# Editing a nanobody against Imm1

The target is immunity protein Imm1 of a predicted polymorphic toxin system from Actinokineospora.

Target sequence: MIDSILRGAFLHVDDLPHGVDLVSELRALNDPATPCLWVLSARSHDPHSPDRVRLKIGTHGDTGALMWIGNNQRLVPATGTNPDWATYYLAGMHDTHLPPHAEVPIETAYQALAEYLVTRERPTTIRWQPAQEE

Starting nanobody, numbered sequentially rather than by an antibody scheme: EVQLVESGGGLVQPGGSLRLSCAASGFTEEILVMGWFRQAPGQEREFVALIAVVNGITDYEDSAKGRFTISRDNAKNTVYLQMNSLKPEDTGVYFCAAMAYDRTTRKGKVYWGQGTQVTVSS

In silico complex, binder last:
């Protein structure tokens, strides 16, 4: 069950099986050879709207990635480090290009995720800025 | 045998609408994600829309947002792409894709349909 959910890459965090520690699960899936991406949403937002609020979290060894999307905003960490677009893989089907400044140290990404899992709101463990336009 | 069969393509004028369908059959694995990709002549295949089967969450490429809607009929194992406000740049072959997960091997595999042509021109 959890393997199928995690492989789907789109996670509704209020529907995770009881007792799942998503931070620990993503830490276990972190493969330094493969940049992976998950798209998270919560029941407090309309999960089926094309404009739904989402947290994107990526893992790539010692590097993580964060992006906040919704309400006509695309936000990345103010202190994010990648100077150019970075490729992460969603569900094994789709290479997704994250804008500059999406990448942070991996533990920063896990801390932001941990906060989101409690609050269902945009993490405050980092400051945010508008993402570069495509 | 495993099959993804697309239908619903055609020729439409700019501003028109089409509804694409993709029927999945023959899968013994669990389908976890279904989606639509498109390819214009001389271009790489590009992402259009995805839907996660377990929870119904969707994602779209930027130019499709607000114009296209992906949906799924769980009972029929069929995914749809409603395309409104079509533009000439939407022209291309639209491919259905499914990511199927084998619990025994713990591996996912992506299957592709043969494609359906969408042409938007005046």
């Amino acid at each position: 069950m959890i393997d199928s959910i995690l492989r789907g890459a789109f996670l509704h965090v209020d529907d995770l099986p009881h007792g799942v520690d998503l931070v620990s699960e993503l830490r276990a899936l972190n493969d330094p050879a493969t940049p992976c991406l998950w798209v998270l949403s919560a029941r407090s937002h309309d999960p089926h709207s094309p404009d739904r609020v989402r947290l994107k979290i990526g893992t790539h060894g010692d590097t993580g990635a964060l992006m906040w999307i919704g309400n006509n905003q695309r936000l990345v960490p103010a202190t994010g480090t990648n100077p150019d677009w970075a490729t992460y893989y969603l569900a094994g089907m789709h290479d997704t290009h994250l804008p500059p400044h999406a990448e942070v140290p991996i533990e920063t990404a896990y801390q932001a995720l941990a906060e989101y899992l409690v609050t269902r709101e945009r993490p405050t463990t980092i400051r945010w800025q508008p993402a570069q336009e495509e | 045998e495993v099959q993804l069969v697309e239908s619903g393509g055609g020729l439409v004028q700019p501003g028109g609408s089409l509804r694409l369908s993709c029927a999945a059959s023959g899968f013994t694995e669990e389908i976890l994600v279904m989606g639509w990709f498109r390819q214009a002549p001389g271009q790489e295949r590009e992402f259009v829309a995805l839907i996660a089967v377990v929870n119904g969450i969707t994602d779209y490429e930027d130019s499709a947002k607000g114009r296209f809607t992906i949906s799924r009929d769980n009972a029929k194992n069929t995914v749809y792409l409603q395309m409104n406000s079509l533009k000439p740049e939407d022209t291309g072959v639209y491919f259905c894709a499914a990511m199927a997960y084998d619990r025994t091997t713990r591996k996912g595999k992506v299957y592709w349909g043969q494609g359906t042509q969408v042409t938007v021109s005046s």

All structures and outcomes here are computed predictions, untested by experiment.

## V54F and T58S

Q: The starting nanobody has no reliable placement on the target, so its CDR2 residues V54 and T58 have no contacts to go by. What do V54F and T58S do?

A: The candidate ranks higher and becomes the incumbent. F54 rests against target I5, and the backbone of S58 hydrogen-bonds to target R52. A larger hydrophobic side chain may help seat the loop on the target's helix, though the edits are not tested separately.

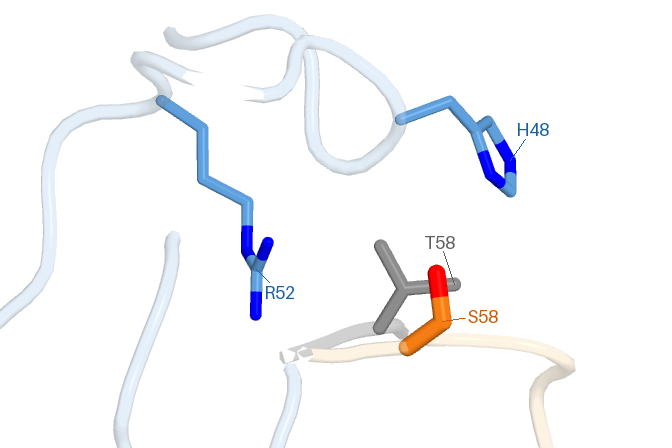
T58S near target H48 and R52, with the old side chain gray, the new one orange and target residues blue. In every panel, a dashed line is a polar contact in that particular model; the text goes by what most predictions agree on, which may be fewer bonds.

## V33I and G35N

Q: In CDR1, V33 lies against target G8 and M93, while G35 grazes that methionine. How does enlarging both, with V33I and G35N, fare?

A: It ranks far lower, and the incumbent stays. The model can no longer place the binder reliably, perhaps because the added bulk crowds target M93.

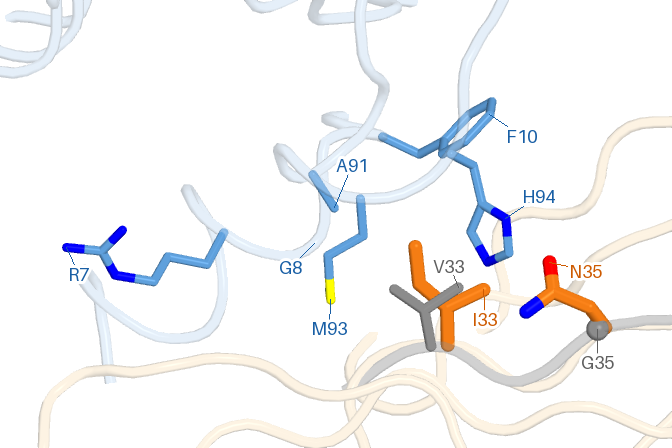
V33I and G35N with target G8, F10 and M93.

## G35M and D59Q

Q: Binder G35 lightly touches target M93, and D59 in CDR2 meets target F10 while forming a salt bridge with target R54. What follows from G35M with D59Q?

A: This pair ranks far lower and is dropped. No dependable pose remains. Methionine adds bulk where there was no side chain and glutamine removes a charge, so either could be responsible.

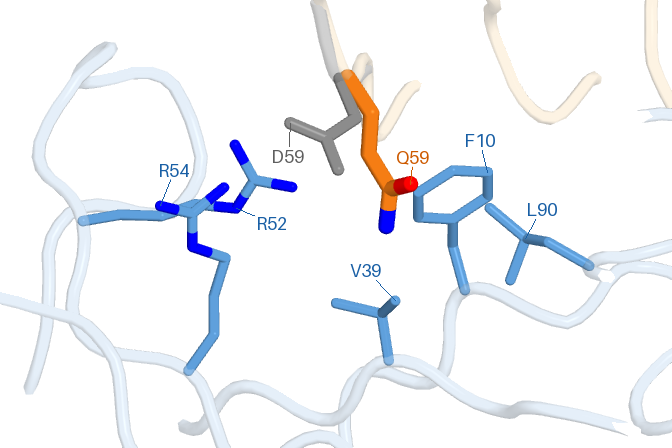
D59Q, overlaid on the earlier design's pose, near target F10, R54 and L90.

## V33L and R106L

Q: V33L lengthens the binder side chain touching target G8 and M93. R106L replaces a CDR3 arginine that brushes target D3 and R7. Where does the candidate land?

A: It ranks far lower than the incumbent, with no trustworthy placement. Leucine, like isoleucine, may be too large at position 33, but each comes with a second edit that could explain the fall.

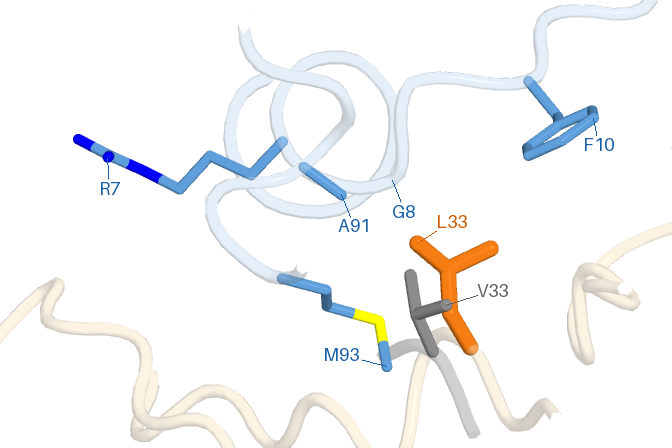
V33L among target G8, A91 and M93.

## I57D and V110I

Q: I57 in CDR2 contacts target F10, H12 and P47, and V110 in CDR3 touches target M93. What happens with I57D and V110I?

A: The candidate ranks higher, and both edits carry forward. D57 stays against target F10 and H12, hydrogen-bonds to that histidine and forms a salt bridge with target R52. I110 still touches target M93.

Nearby, binder L50 reaches target H94 and binder N55 reaches target H12, while binder S58 and D59 lose their links to target R52 and R54, respectively. An acid plausibly suits the histidine and arginine around position 57, though V110I may contribute.

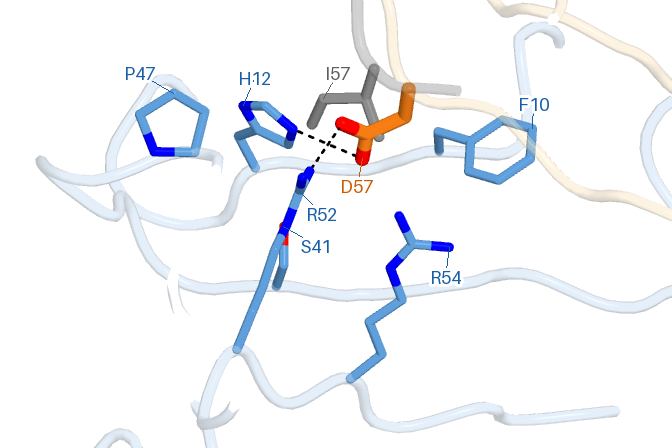
I57D beside target F10, H12 and R52.

## A97F and Y101Q

Q: In CDR3, A97 skims target M93, while Y101 hydrogen-bonds to target D3 and lies against target D3 and R7. How do A97F and Y101Q compare with the incumbent?

A: Together they rank far lower, and neither is kept. The pose becomes uncertain. Phenylalanine may not fit beside target M93, or glutamine may fail to replace the broad face of tyrosine.

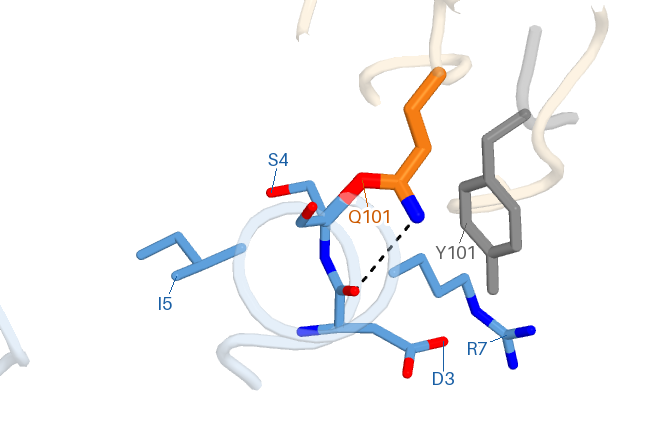
Y101Q near target D3, S4 and R7.

## G108T

Q: G108 in CDR3 makes no consistent contact with the target. Does G108T matter?

A: Yes, it ranks higher and joins the incumbent. T108 just reaches target R7, and binder R106 now sits near that same positive charge. Binder V33, L50 and M99 lose contact with target A91, H94 and R7, respectively. These contacts do not explain the gain; replacing a flexible glycine might steady the loop.

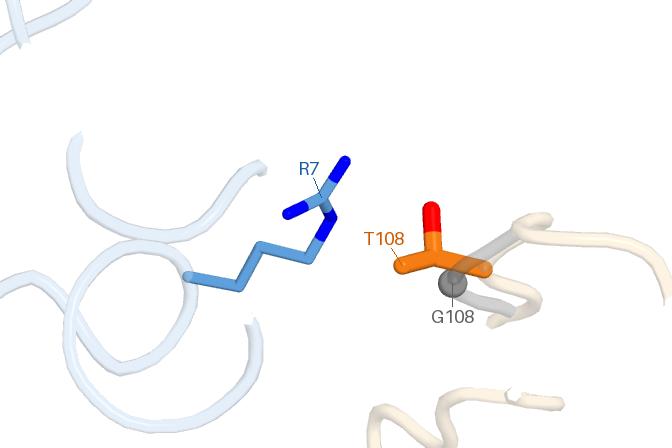
G108T next to target R7.

## N55H and D59N

Q: In CDR2, N55 hydrogen-bonds to the backbone of target F10 and touches target H12. Binder D59 contacts target F10 and L90 and hydrogen-bonds to target H94. What comes of N55H with D59N?

A: The result ranks far lower, leaving the incumbent in place. The binder has no reliable pose. Both replacements remain polar, which suggests that exact shape or charge matters at one or both positions.

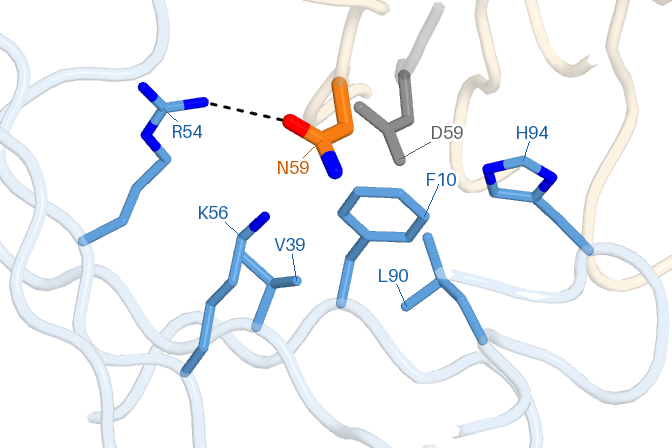
D59N with target F10, R54, L90 and H94.

## Y101R and R103Y

Q: Binder Y101 lies along target D3 and R7, hydrogen-bonding to the aspartate, and binder R103 hydrogen-bonds to target S4. What if these CDR3 residues trade places through Y101R and R103Y?

A: The swap ranks far lower and is discarded. The model cannot settle on a pose, so the ring may be needed specifically at position 101, although the loss of binder R103 could also count.

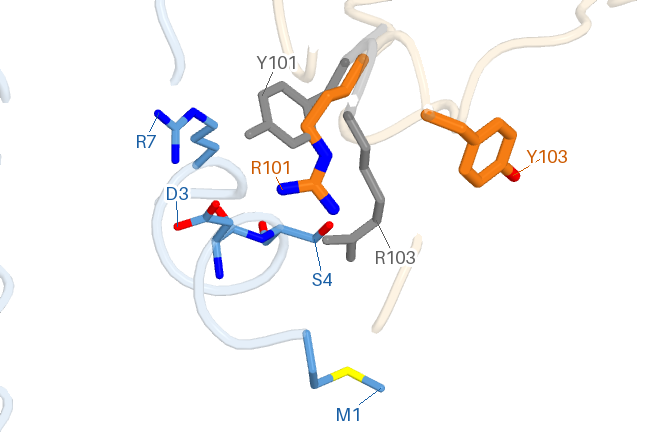
Y101R and R103Y, overlaid on the earlier design's pose, near target M1, D3, S4 and R7.

## A52S and M99N

Q: A52 in CDR2 touches target F10, and M99 in CDR3 touches target A91. How does making both polar, with A52S and M99N, turn out?

A: This candidate ranks higher and takes over as the incumbent. S52 keeps the contact with target F10, while N99 hydrogen-bonds to the backbone of target A91 and meets target M93. Binder V33 regains target A91, and binder L50 reaches target L90. A short amide probably suits the exposed backbone of this target loop, but its share of the gain is not isolated.

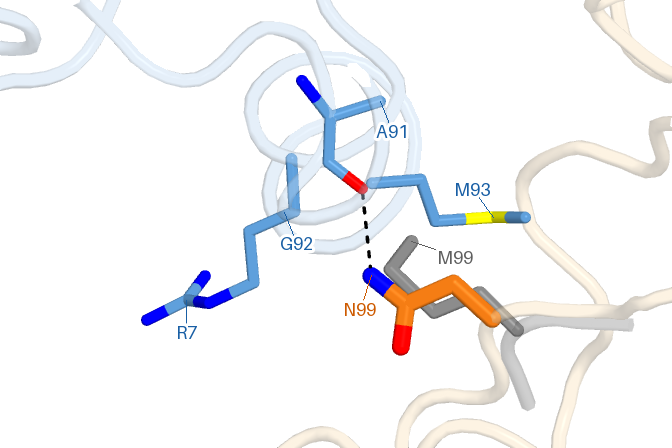
M99N beside target A91, G92 and M93.

## L32N

Q: L32 in CDR1 leans on target S4 and R7. What is the effect of L32N?

A: It ranks lower, so leucine stays. N32 hydrogen-bonds to the backbone of target S4 and touches target G8. However, binder E30 trades its hydrogen bond to target S4 for simple contact, and binder L50 and D59 both leave target L90. The new bond apparently does not repay these losses.

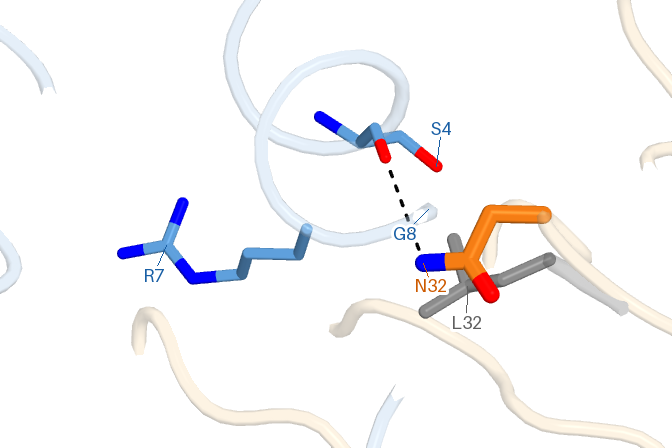
L32N with target S4, R7 and G8.

## L50W and S58W

Q: In CDR2, L50 nestles among target F10, L90 and M93, while S58 only brushes target F10. What do L50W and S58W bring?

A: The candidate ranks far lower and is set aside. W50 keeps target F10 and L90 but exchanges target M93 for H94. W58 touches target P47 and R52, and its backbone hydrogen-bonds to target R52 and R54.

Meanwhile, binder V33 loses target G8 and A91, and framework F37 shifts from target M93 to H94. The large rings seem to make their contacts at the cost of the surrounding fit.

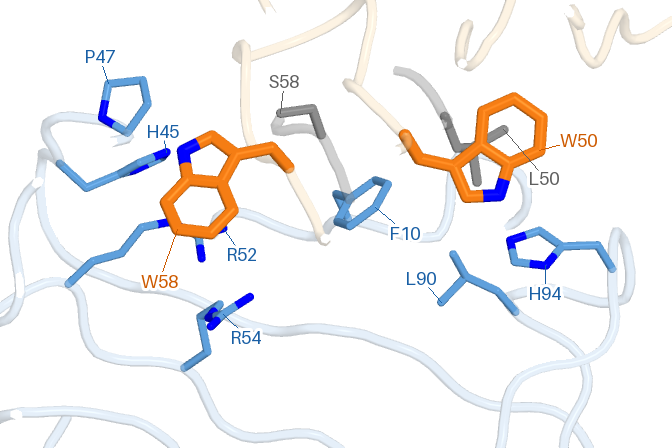
L50W and S58W with target F10, P47, R52, L90 and H94.

## F54S

Q: F54 in CDR2 covers target S4 and I5. How does the small, polar side chain of F54S do there?

A: It ranks far lower, and the incumbent holds. S54 makes no lasting target contact, and binder D59 loses target L90 and its hydrogen bond to target H94. This lone edit shows that position 54 matters, probably because serine cannot cover the hydrophobic target I5.

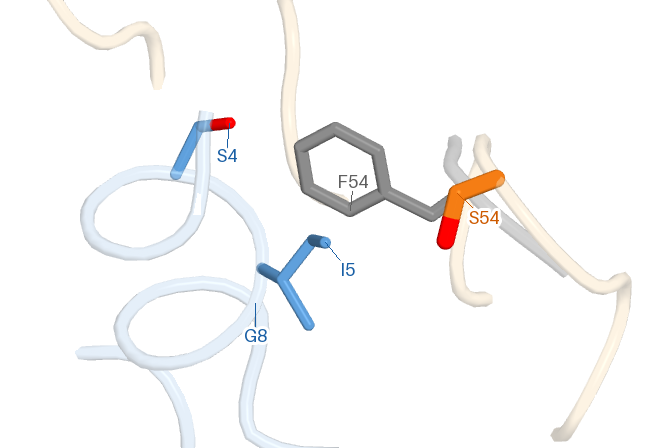
F54S near target S4, I5 and G8.

## Y101R and R103M

Q: Binder Y101 now spans target D3, S4 and R7, still hydrogen-bonding to the aspartate, while binder R103 grazes target M1 and S4. Where do Y101R and R103M place the design?

A: It ranks far lower, and both edits are dropped. R101 forms a salt bridge with target D3 and a hydrogen bond to target S4, but no longer rests on target R7. M103 has no stable contact. Both candidates with arginine at 101 fall, suggesting that a charge pair cannot replace the ring, though both also alter position 103.

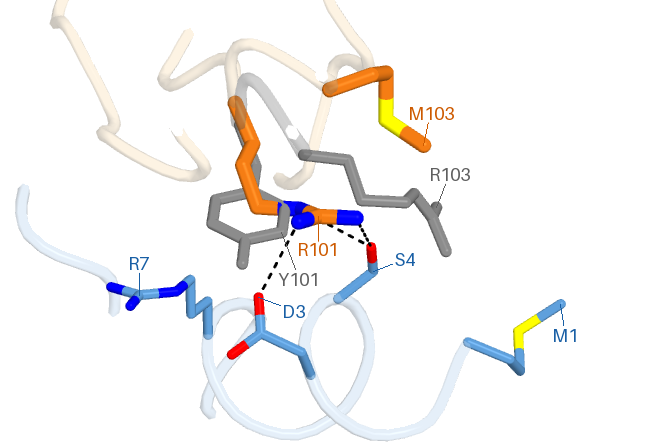
Y101R and R103M beside target M1, D3, S4 and R7.

## F54M and N99V

Q: Binder F54 sits on target S4 and I5. Binder N99 hydrogen-bonds to the backbone of target A91 and touches target M93. What results from F54M with N99V?

A: The pair ranks lower and is not kept. M54 preserves the helix contacts, and V99 still meets target M93, but its side chain cannot hydrogen-bond. Binder D59 again loses target L90 and H94. The missing hydrogen bonds are a plausible cause, as is the loss of the ring.

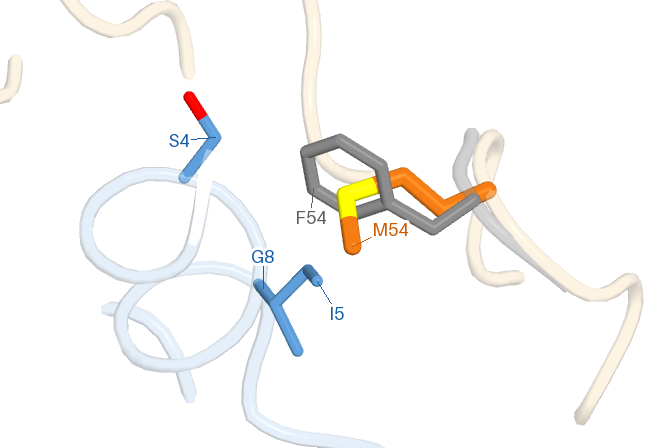
F54M with target S4, I5 and G8.

## S52V

Q: S52 in CDR2 abuts target F10. How does the branched, hydrophobic side chain of S52V fare beside that ring?

A: It ranks far lower, so serine remains. V52 touches target G8 and F10, but binder V33 loses target G8, and binder L50 loses target F10 and L90. Since alanine and serine are both accommodated, valine probably takes up space its neighbours need.

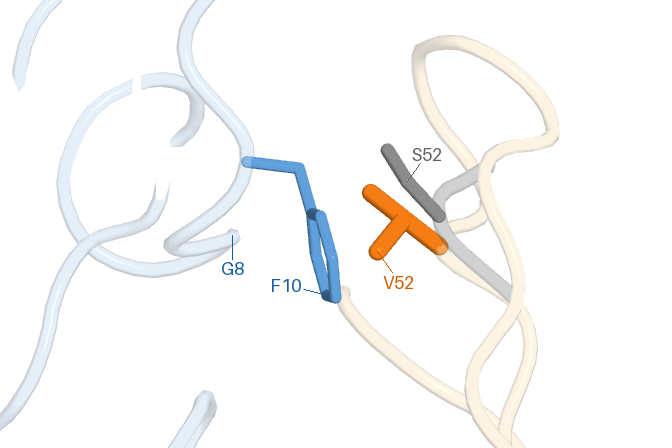
S52V near target G8 and F10.

## What this target wants from a binder

The best design carries A52S, V54F, I57D, T58S, M99N, G108T and V110I. It ranks far higher than the start and has a confidently predicted interface.

Final sequence: EVQLVESGGGLVQPGGSLRLSCAASGFTEEILVMGWFRQAPGQEREFVALISVFNGDSDYEDSAKGRFTISRDNAKNTVYLQMNSLKPEDTGVYFCAANAYDRTTRKTKIYWGQGTQVTVSS

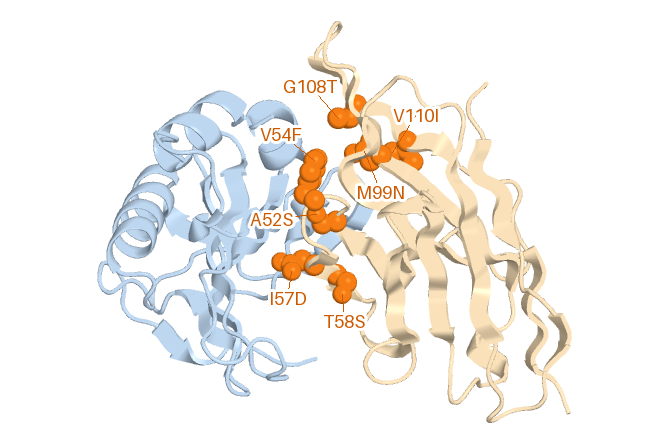
The final complex, with the target pale blue, the binder pale orange and side chains that differ from the start as orange spheres.

Along the target's N-terminal helix, the predictions favor broad side chains: binder F54 on target S4 and I5, binder Y101 across target D3, S4 and R7, and leucine rather than asparagine at binder position 32.

Around target F10 and M93, they favor a close fit of modest side chains, with binder V33, L50 and I110 supplying hydrophobic contact and a small residue at 52. Threonine is preferred to glycine at binder position 108, for reasons the contacts leave open.

The favored polar side chains are short. Binder N55 and N99 hydrogen-bond to the target backbone at F10 and A91, respectively, binder D57 pairs with target H12 and R52, and binder D59 bonds to target H94.

The predictions argue most directly against serine at binder position 54 and valine at 52. With less certainty, because the edits come in pairs, they also disfavor extra bulk at 33, 35, 50 or 97 and replacing binder N55, D59 or Y101. A new contact appears to be worth little when it displaces those around it.